Side-chain requirements of a nanobody against a Flavobacterium DUF4833 protein

A glutamate lies among the largely hydrophobic strand residues of the binding site on this target, a DUF4833 domain-containing protein from Flavobacterium. The binder is a nanobody. All structures and outcomes below come from computational prediction rather than measurement.

Target sequence: MAQKDCNAYRNGKFKLVDAASKTTYLIERKGKLQTESIVGTSDKLDFIVNWIDDCTYSLTPTPKTQEFLKSDLVVYTKIIGINAKELVLVTYIKDVPNSEIEMKVQIID

Starting nanobody: QVQLQESGGGLVQAGGSLRLSCAASERIEGLLSWGWFRQGPGKEREFAAAIRLDGDSTYYADSVKGRFTISRDNDKNTVYLQMNSLKPDDTAVYYCAALVVDDKGRYPSSIRTMYWGQGTQVTVSS

In silico complex, binder last:
Amino acid sequence: MAQKDCNAYRNGKFKLVDAASKTTYLIERKGKLQTESIVGTSDKLDFIVNWIDDCTYSLTPTPKTQEFLKSDLVVYTKIIGINAKELVLVTYIKDVPNSEIEMKVQIID
Amino acid sequence: QVQLQESGGGLVQAGGSLRLSCAASERIEGLLSWGWFRQGPGKEREFAAAIRLDGDSTYYADSVKGRFTISRDNDKNTVYLQMNSLKPDDTAVYYCAALVVDDKGRYPSSIRTMYWGQGTQVTVSS
Repeated sequence: MAQKDCNAYRNGKFKLVDAASKTTYLIERKGKLQTESIVGTSDKLDFIVNWIDDCTYSLTPTPKTQEFLKSDLVVYTKIIGINAKELVLVTYIKDVPNSEIEMKVQIID
Repeated sequence: QVQLQESGGGLVQAGGSLRLSCAASERIEGLLSWGWFRQGPGKEREFAAAIRLDGDSTYYADSVKGRFTISRDNDKNTVYLQMNSLKPDDTAVYYCAALVVDDKGRYPSSIRTMYWGQGTQVTVSS
């Protein structure tokens, strides 16, 4: 496990490239808000951030995001790895042990 | 939209067996995991069992491990829960649930969708 300095990433900007869809996502976390957008579009989705412990937070879709997604599903995220260029995250649904998905996001300054 | 339909619930005496089925209305694209939750009288809904498709791994709650077996038939778009050695504490409404990952035009924190069935009652008498 990387040295735990998850607090440095309570705020930040990140990028995720999905090779299968050829889509680049921008992720900005600032205060209690995470905004996700797709490069090349004007669309954005907002999520409410709630930190559970130093390295774990939940993302609750805002009412506008819930309406767009037709879903109120809350996703939990744990930072399990940190290096100079990226975070390694595990995302999951609370109390659903078969729901875990690992992803990597690039850190953008 | 995918619809899930449970069947096989009913009344059974303690020590008995039941087999639940859950049929999907169509092939489920992006299916990550398929399984069962249950909600007993006056209790919160809880995870019971699931099969994860990216390695055929099975997951069971401690309370059912060794007595329940999950399986699926991909050709029939159906998941099964074989319940043996039933106890009165197994009395619950059993819900089929499918966890789907849909990466087509999906934002990173919204790639999951949970589909739920209507539920089937299992009652275990002493």

Numbering is sequential along each chain. Initially, the nanobody's CDR3 covers the strands around that glutamate, target E36, while CDR1, CDR2 and the framework meet the target loop from V96 to E100. Each design is compared with the parent, the best design so far, and mutations are always in the binder.

Design 1. D to S at position 54 (CDR2) and I to W at position 111 (CDR3) give a predicted loss. Position 54 has no steady contact either way, and the tryptophan gives up isoleucine's faint touch on target I101 without finding another partner. Binder S33 also loses its hydrogen bond to target N98.

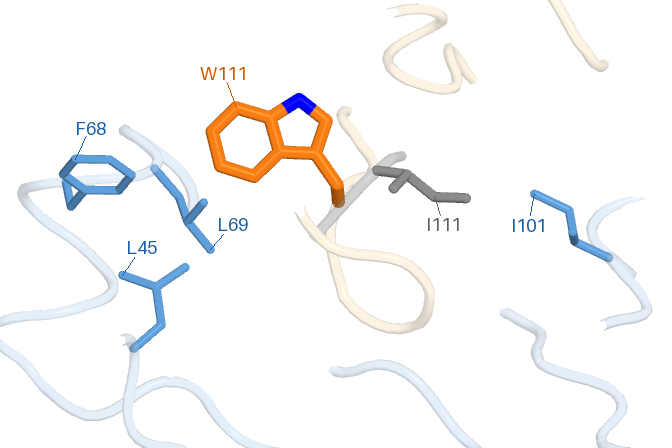
I to W at position 111 near target L45, F68, L69 and I101, with the old side chain gray, the new orange and the target blue. Dashes in these pictures mark polar contacts in a single prediction; some don't hold up in repeat predictions, and the text doesn't count them.

Design 2. Three CDR3 mutations, D to E at position 103, I to W at 111 and R to Y at 112, leave the score about level. Tyrosine reproduces arginine's hydrogen bonds to target T91 and S99, and tryptophan now rests against target I101 and M103. Binder E103 has no steady partner, and two packing contacts elsewhere disappear, perhaps offsetting the additions. The parent stays.

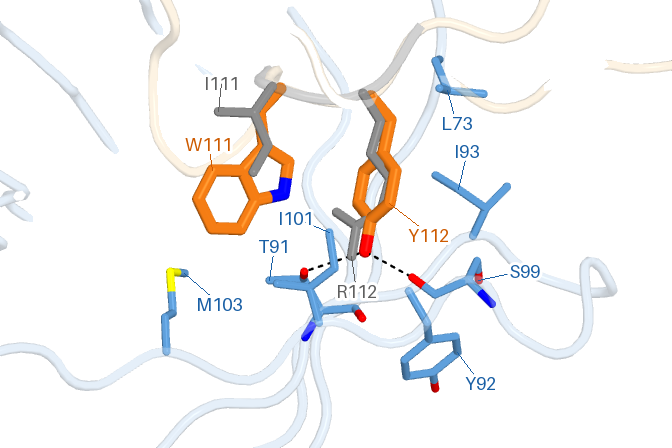
R to Y at position 112 and I to W at 111, with target T91, S99, I101 and M103.

Design 3. L to Y at position 32 (CDR1) with S to T at 109 (CDR3) is predicted to weaken binding. Tyrosine adds a hydrogen bond to the backbone of target E100. However, serine bonded to target E36 through both backbone and side chain and lay against F47, whereas threonine only grazes M103. Losing that anchor plausibly outweighs the new bond.

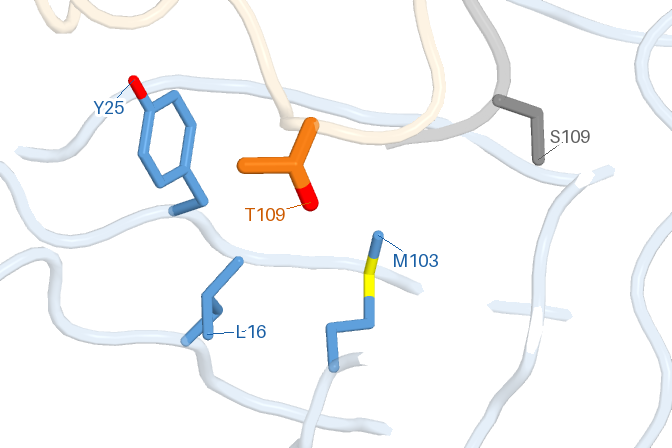
S to T at position 109 near target L16, Y25 and M103, with the old binder laid onto the new pose.

Design 4. In CDR2, A to R at position 50 and R to Y at 52 bring a large predicted loss. The model cannot place the binder reliably. In the parent, alanine sits against target N98 and arginine bonds to the backbone of N98 and E100, so crowding and lost bonds are both possible causes.

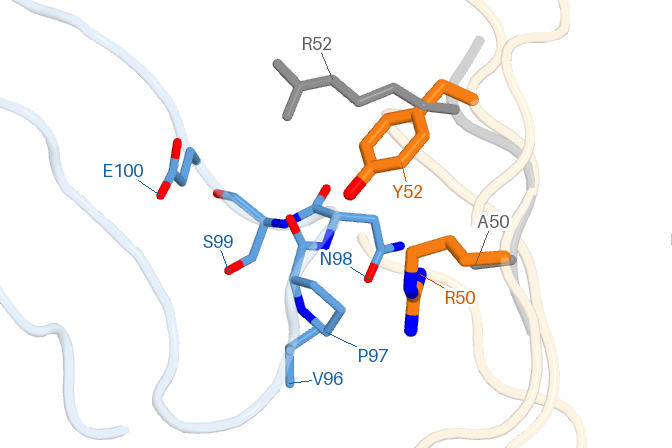
A to R at position 50 and R to Y at 52, laid onto the parent's pose beside target V96 to E100.

Design 5. With L to P at position 99 and Y to L at 107, both in CDR3, the design is far inferior by the score. No trustworthy complex emerges. The original leucine met target S99, and the tyrosine covered target E36, S37, I38 and L45. Proline may distort the base of CDR3, although neither mutation is tested alone.

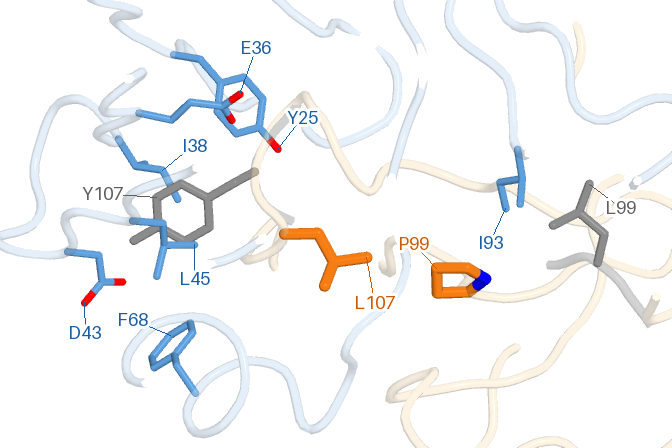
Y to L at position 107 and L to P at 99, with target E36, I38, L45 and I93.

Design 6. S to G at position 33 (CDR1) and S to N at 109 produce a predicted loss. Glycine cannot make serine's hydrogen bond to target N98, though the backbones of binder W34 and I51 step in. Asparagine abandons target E36 and F47, with nothing comparable replacing those contacts.

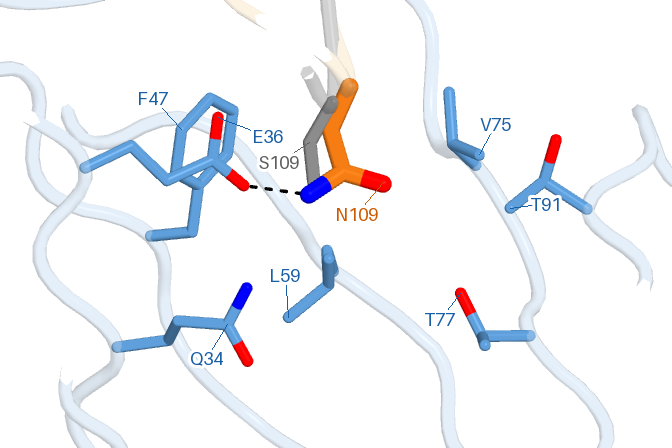
S to N at position 109, with target E36, F47 and T91.

Design 7. Y to W at position 107 plus S to A at 109 is inferior by the score. The larger ring extends to target Y25 and D43. Alanine keeps the backbone bond to target E36 and the contact with F47, but lacks a hydroxyl for the side-chain bond. That hydroxyl may be worth more than extra aromatic surface.

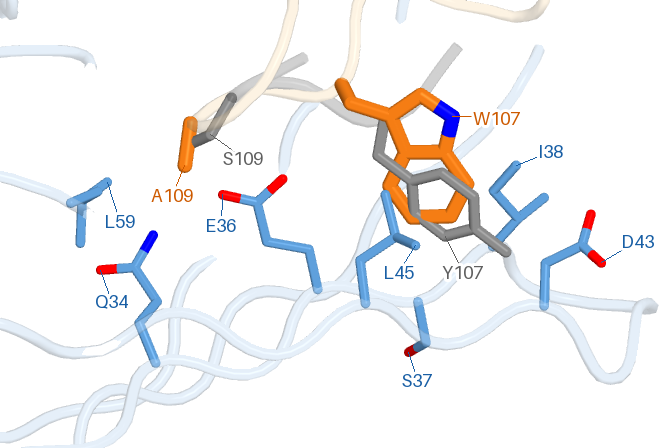
Y to W at position 107 and S to A at 109, with target E36, I38, D43 and L45.

Design 8. R to D at position 52 and P to W at 108 (CDR3) are predicted to weaken binding greatly. Aspartate cannot donate arginine's hydrogen bonds to the target loop's backbone. Proline nestled against target L16, Y25, I27 and E36, but tryptophan lies toward I38 and L45, and the whole binder shifts.

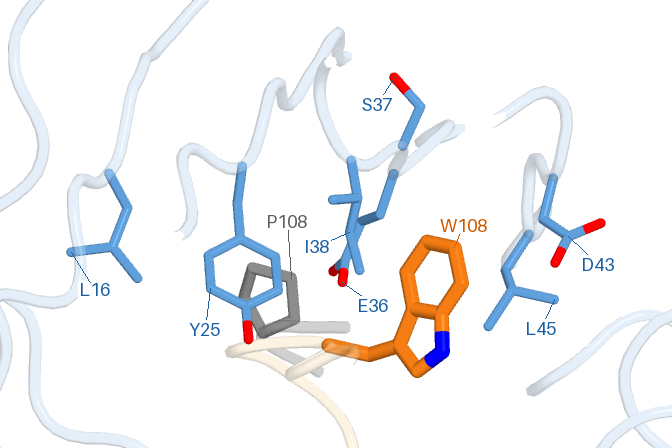
P to W at position 108, with target L16, Y25, E36, I38 and L45.

Design 9. A large predicted loss follows R to Y at position 106 (CDR3) and R to A at 112. Tyrosine keeps the backbone bond to target Y25 and adds packing on Y25, I38 and F68. Alanine, however, gives up arginine's hydrogen bonds and its cover of target T91, I93 and I101, probably leaving this patch underfilled.

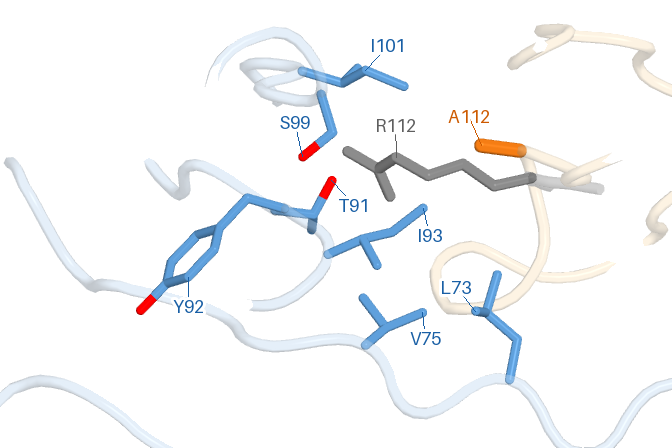
R to A at position 112, with target T91, I93, S99 and I101.

Design 10. Y to I at position 59 (CDR2), Y to F at 107 and P to D at 108 make the design far inferior by the score. Its placement is too uncertain for contacts to be read. Binder Y59 had rested on target P97 and N98, and aspartate would put a charge into proline's mostly hydrophobic seat, near acidic target E36.

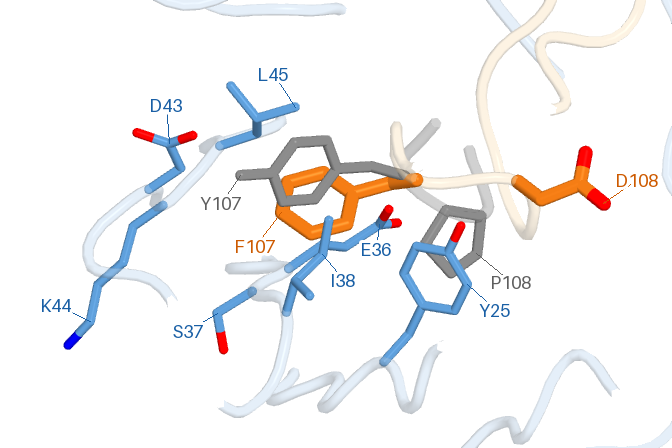
Y to F at position 107 and P to D at 108, with target Y25, E36, I38 and L45.

Design 11. D to R at position 103, R to L at 112 and M to L at 114, all in CDR3, yield a predicted gain. Binder L112 trades hydrogen bonds for packing on target T91, Y92 and I93, while binder R103 and L114 only brush the surface. Exchanging an acid for a base near target D18 may help, but the contacts do not clearly explain the gain. This design becomes the parent.

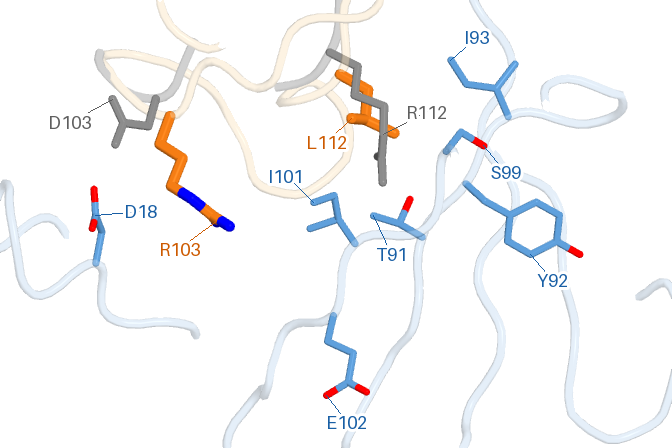
R to L at position 112 and D to R at 103, with target D18, T91, Y92 and I93.

Design 12. Consecutive CDR3 mutations, S to K at position 109, S to N at 110 and I to L at 111, are predicted to weaken binding sharply. The parent's S109 bonds to target Q34 and E36, whereas lysine turns toward target M103. Binder N110 leaves target L69 to take over E36 and F47, and binder L111 grazes L69, suggesting that the loop has slipped out of register.

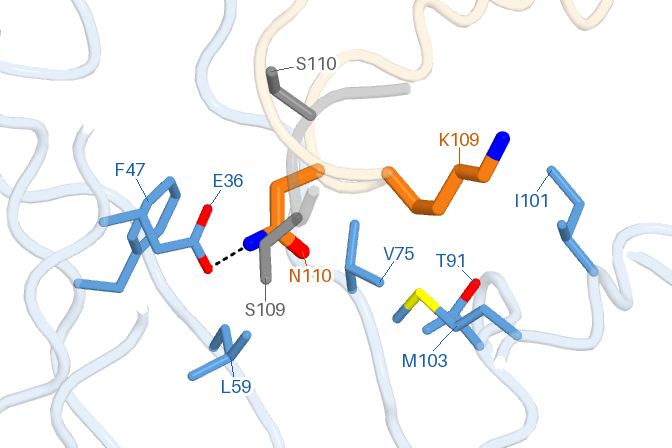
S to K at position 109 and S to N at 110, with target E36, F47 and M103.

Design 13. P to F at position 108 and L back to R at 112 cause a large predicted loss. Arginine recovers its earlier hydrogen bonds, and phenylalanine reaches target M103 and V105 while leaving Y25. The contacts alone do not explain the decline; proline's restraint on the loop may be what is missing.

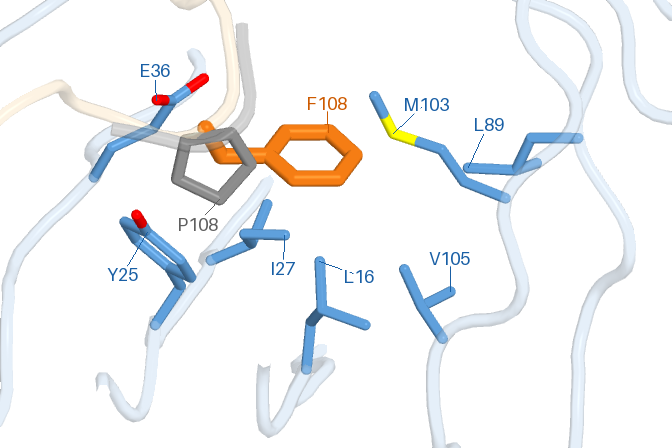
P to F at position 108, with target L16, Y25, I27, M103 and V105.

Design 14. G to D at position 105 (CDR3) with P to E at 108 is far inferior by the score. Position 105 still only skims target Y25. The glutamate hydrogen-bonds to target Q34, Y57 and T77 but sits close to E36, and repulsion between the two acids is a likely cost.

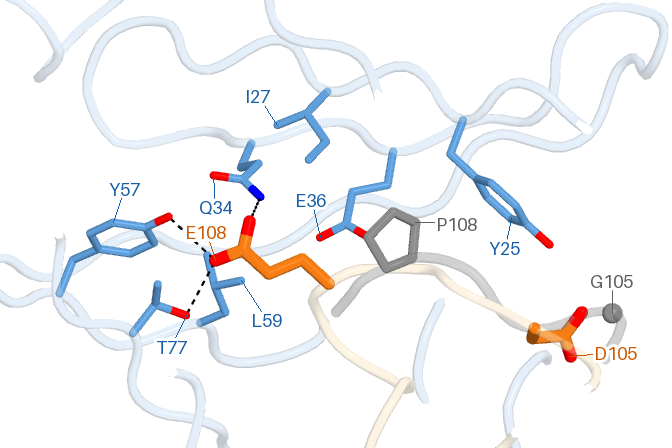
P to E at position 108 and G to D at 105, with target Y25, Q34, E36, Y57 and T77.

Design 15. R to I at position 106 and S to T at 109 result in a large predicted loss. Isoleucine preserves the backbone bond to target Y25. Threonine this time holds target E36 and F47 and adds L59, though it drops the bond to Q34. Such modest changes do not account for the size of the loss.

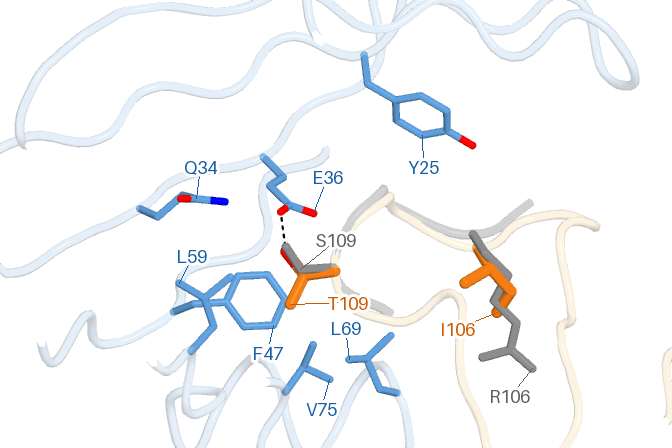
S to T at position 109 and R to I at 106, with target Y25, Q34, E36, F47 and L59.

Design 16. P to I at position 108, S to A at 110 and L to F at 112 are together predicted to weaken binding. Alanine retains target L69, phenylalanine adds target V75 and I101, and isoleucine occupies much of proline's seat. With packing so well preserved, lost proline rigidity is again a possible explanation.

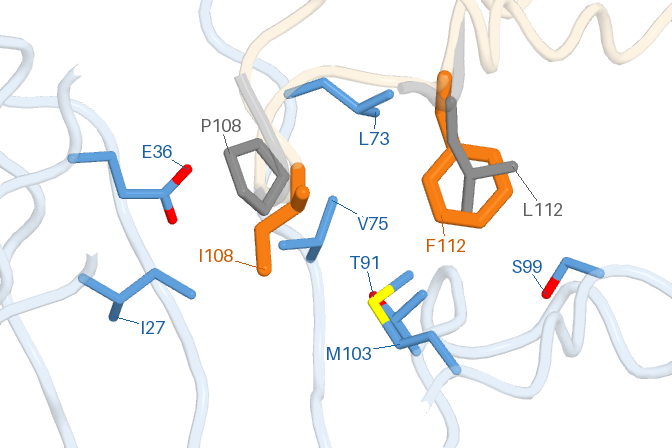
L to F at position 112 and P to I at 108, with target I27, V75, T91 and M103.

Design 17. Y to S at position 107 with I to W at 111 is superior by the score. Serine gives up some of tyrosine's packing but hydrogen-bonds to target E36. Tryptophan lies against target D18, Y25 and M103, where isoleucine had made only slight contact, and binder R103 forms a salt bridge with D18. Since W111 brought no net predicted gain in designs 1 and 2, its value may depend on its neighbours. Both mutations pass into the new parent.

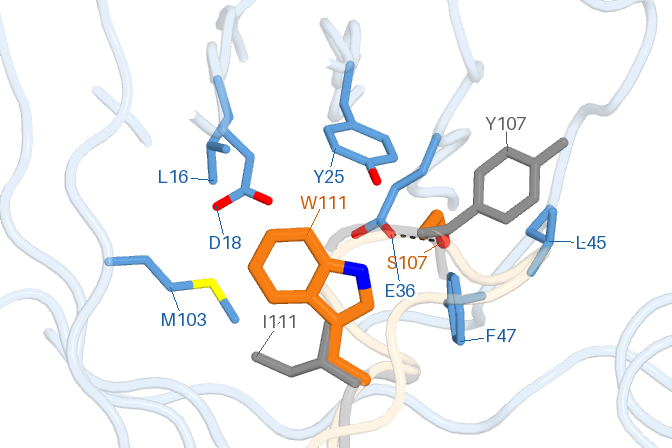
Y to S at position 107 and I to W at 111, with target D18, Y25, E36, L45 and M103.

Design 18. L to S at position 32 and P to W at 108 lead to a large predicted loss. Serine forfeits leucine's already faint contacts. Tryptophan touches more of the target than proline, including L89 and T91, but binder R52 loses its backbone bonds to target N98 and E100. The bulky ring may be accommodated at the expense of that loop.

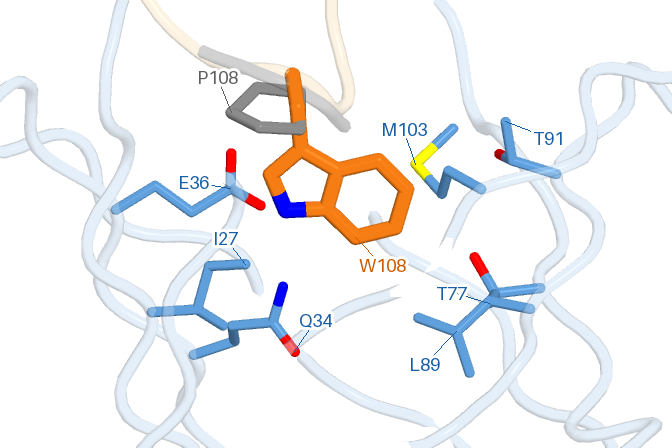
P to W at position 108, with target I27, E36, L89, T91 and M103.

Design 19. Y to R at position 59 and L to R at 112 leave predicted binding essentially unchanged. Binder R59 contacts target P97 instead of N98. Binder R112 regains its bonds to target T91 and S99, while binder W111 loses target M103. Arginine and leucine both appear workable at 112, and the parent is retained.

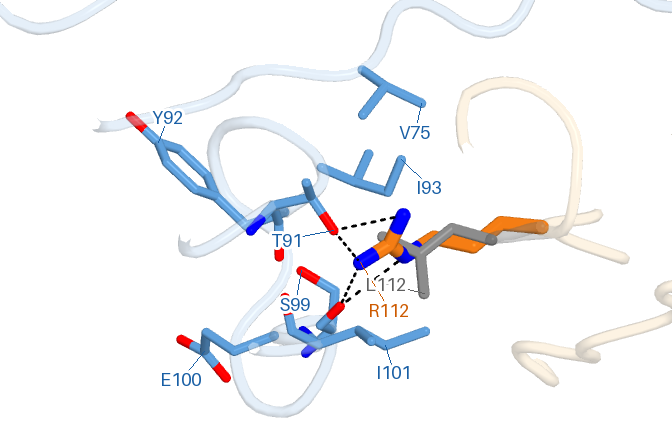
L to R at position 112, with target T91, Y92, I93, S99 and I101.

The best design overall is design 17, far superior to the start by the score and with a confidently predicted interface. It carries R103, S107, W111, L112 and L114, all in CDR3.

Final nanobody: QVQLQESGGGLVQAGGSLRLSCAASERIEGLLSWGWFRQGPGKEREFAAAIRLDGDSTYYADSVKGRFTISRDNDKNTVYLQMNSLKPDDTAVYYCAALVVDRKGRSPSSWLTLYWGQGTQVTVSS

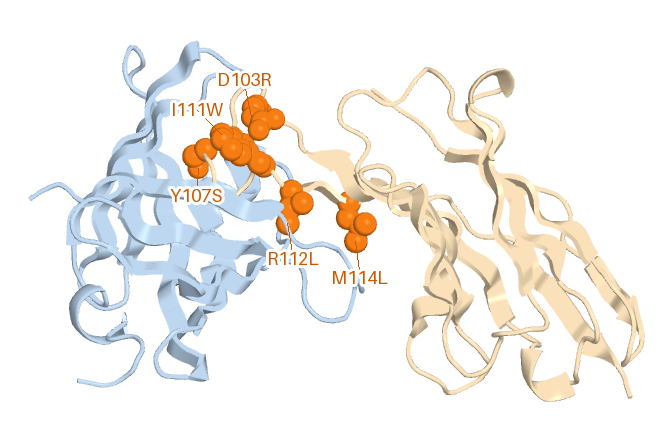
The final complex, with the target pale blue, the binder pale orange and side chains that differ from the start as orange spheres.

The predictions favor a binder that keeps proline at 108, against target L16 and Y25, and serine at 109, bonded to target E36. Every design replacing either is inferior by the score, although each also carries other mutations. Around this pair, the favored combination is a small hydrogen-bonding residue at 107 for target E36, tryptophan at 111 over target Y25 and M103, and arginine at 103 opposite target D18. Position 112 appears to need enough bulk to cover target T91 and I93, which leucine, arginine and tyrosine all supply. At the target loop, the predictions favor arginine at 52 for backbone hydrogen bonds, with framework F37 and F47 against target V96 and P97. They argue against acidic or bulky residues at 108, replacing serine at 109, alanine at 112, and adding contacts at the expense of these anchors.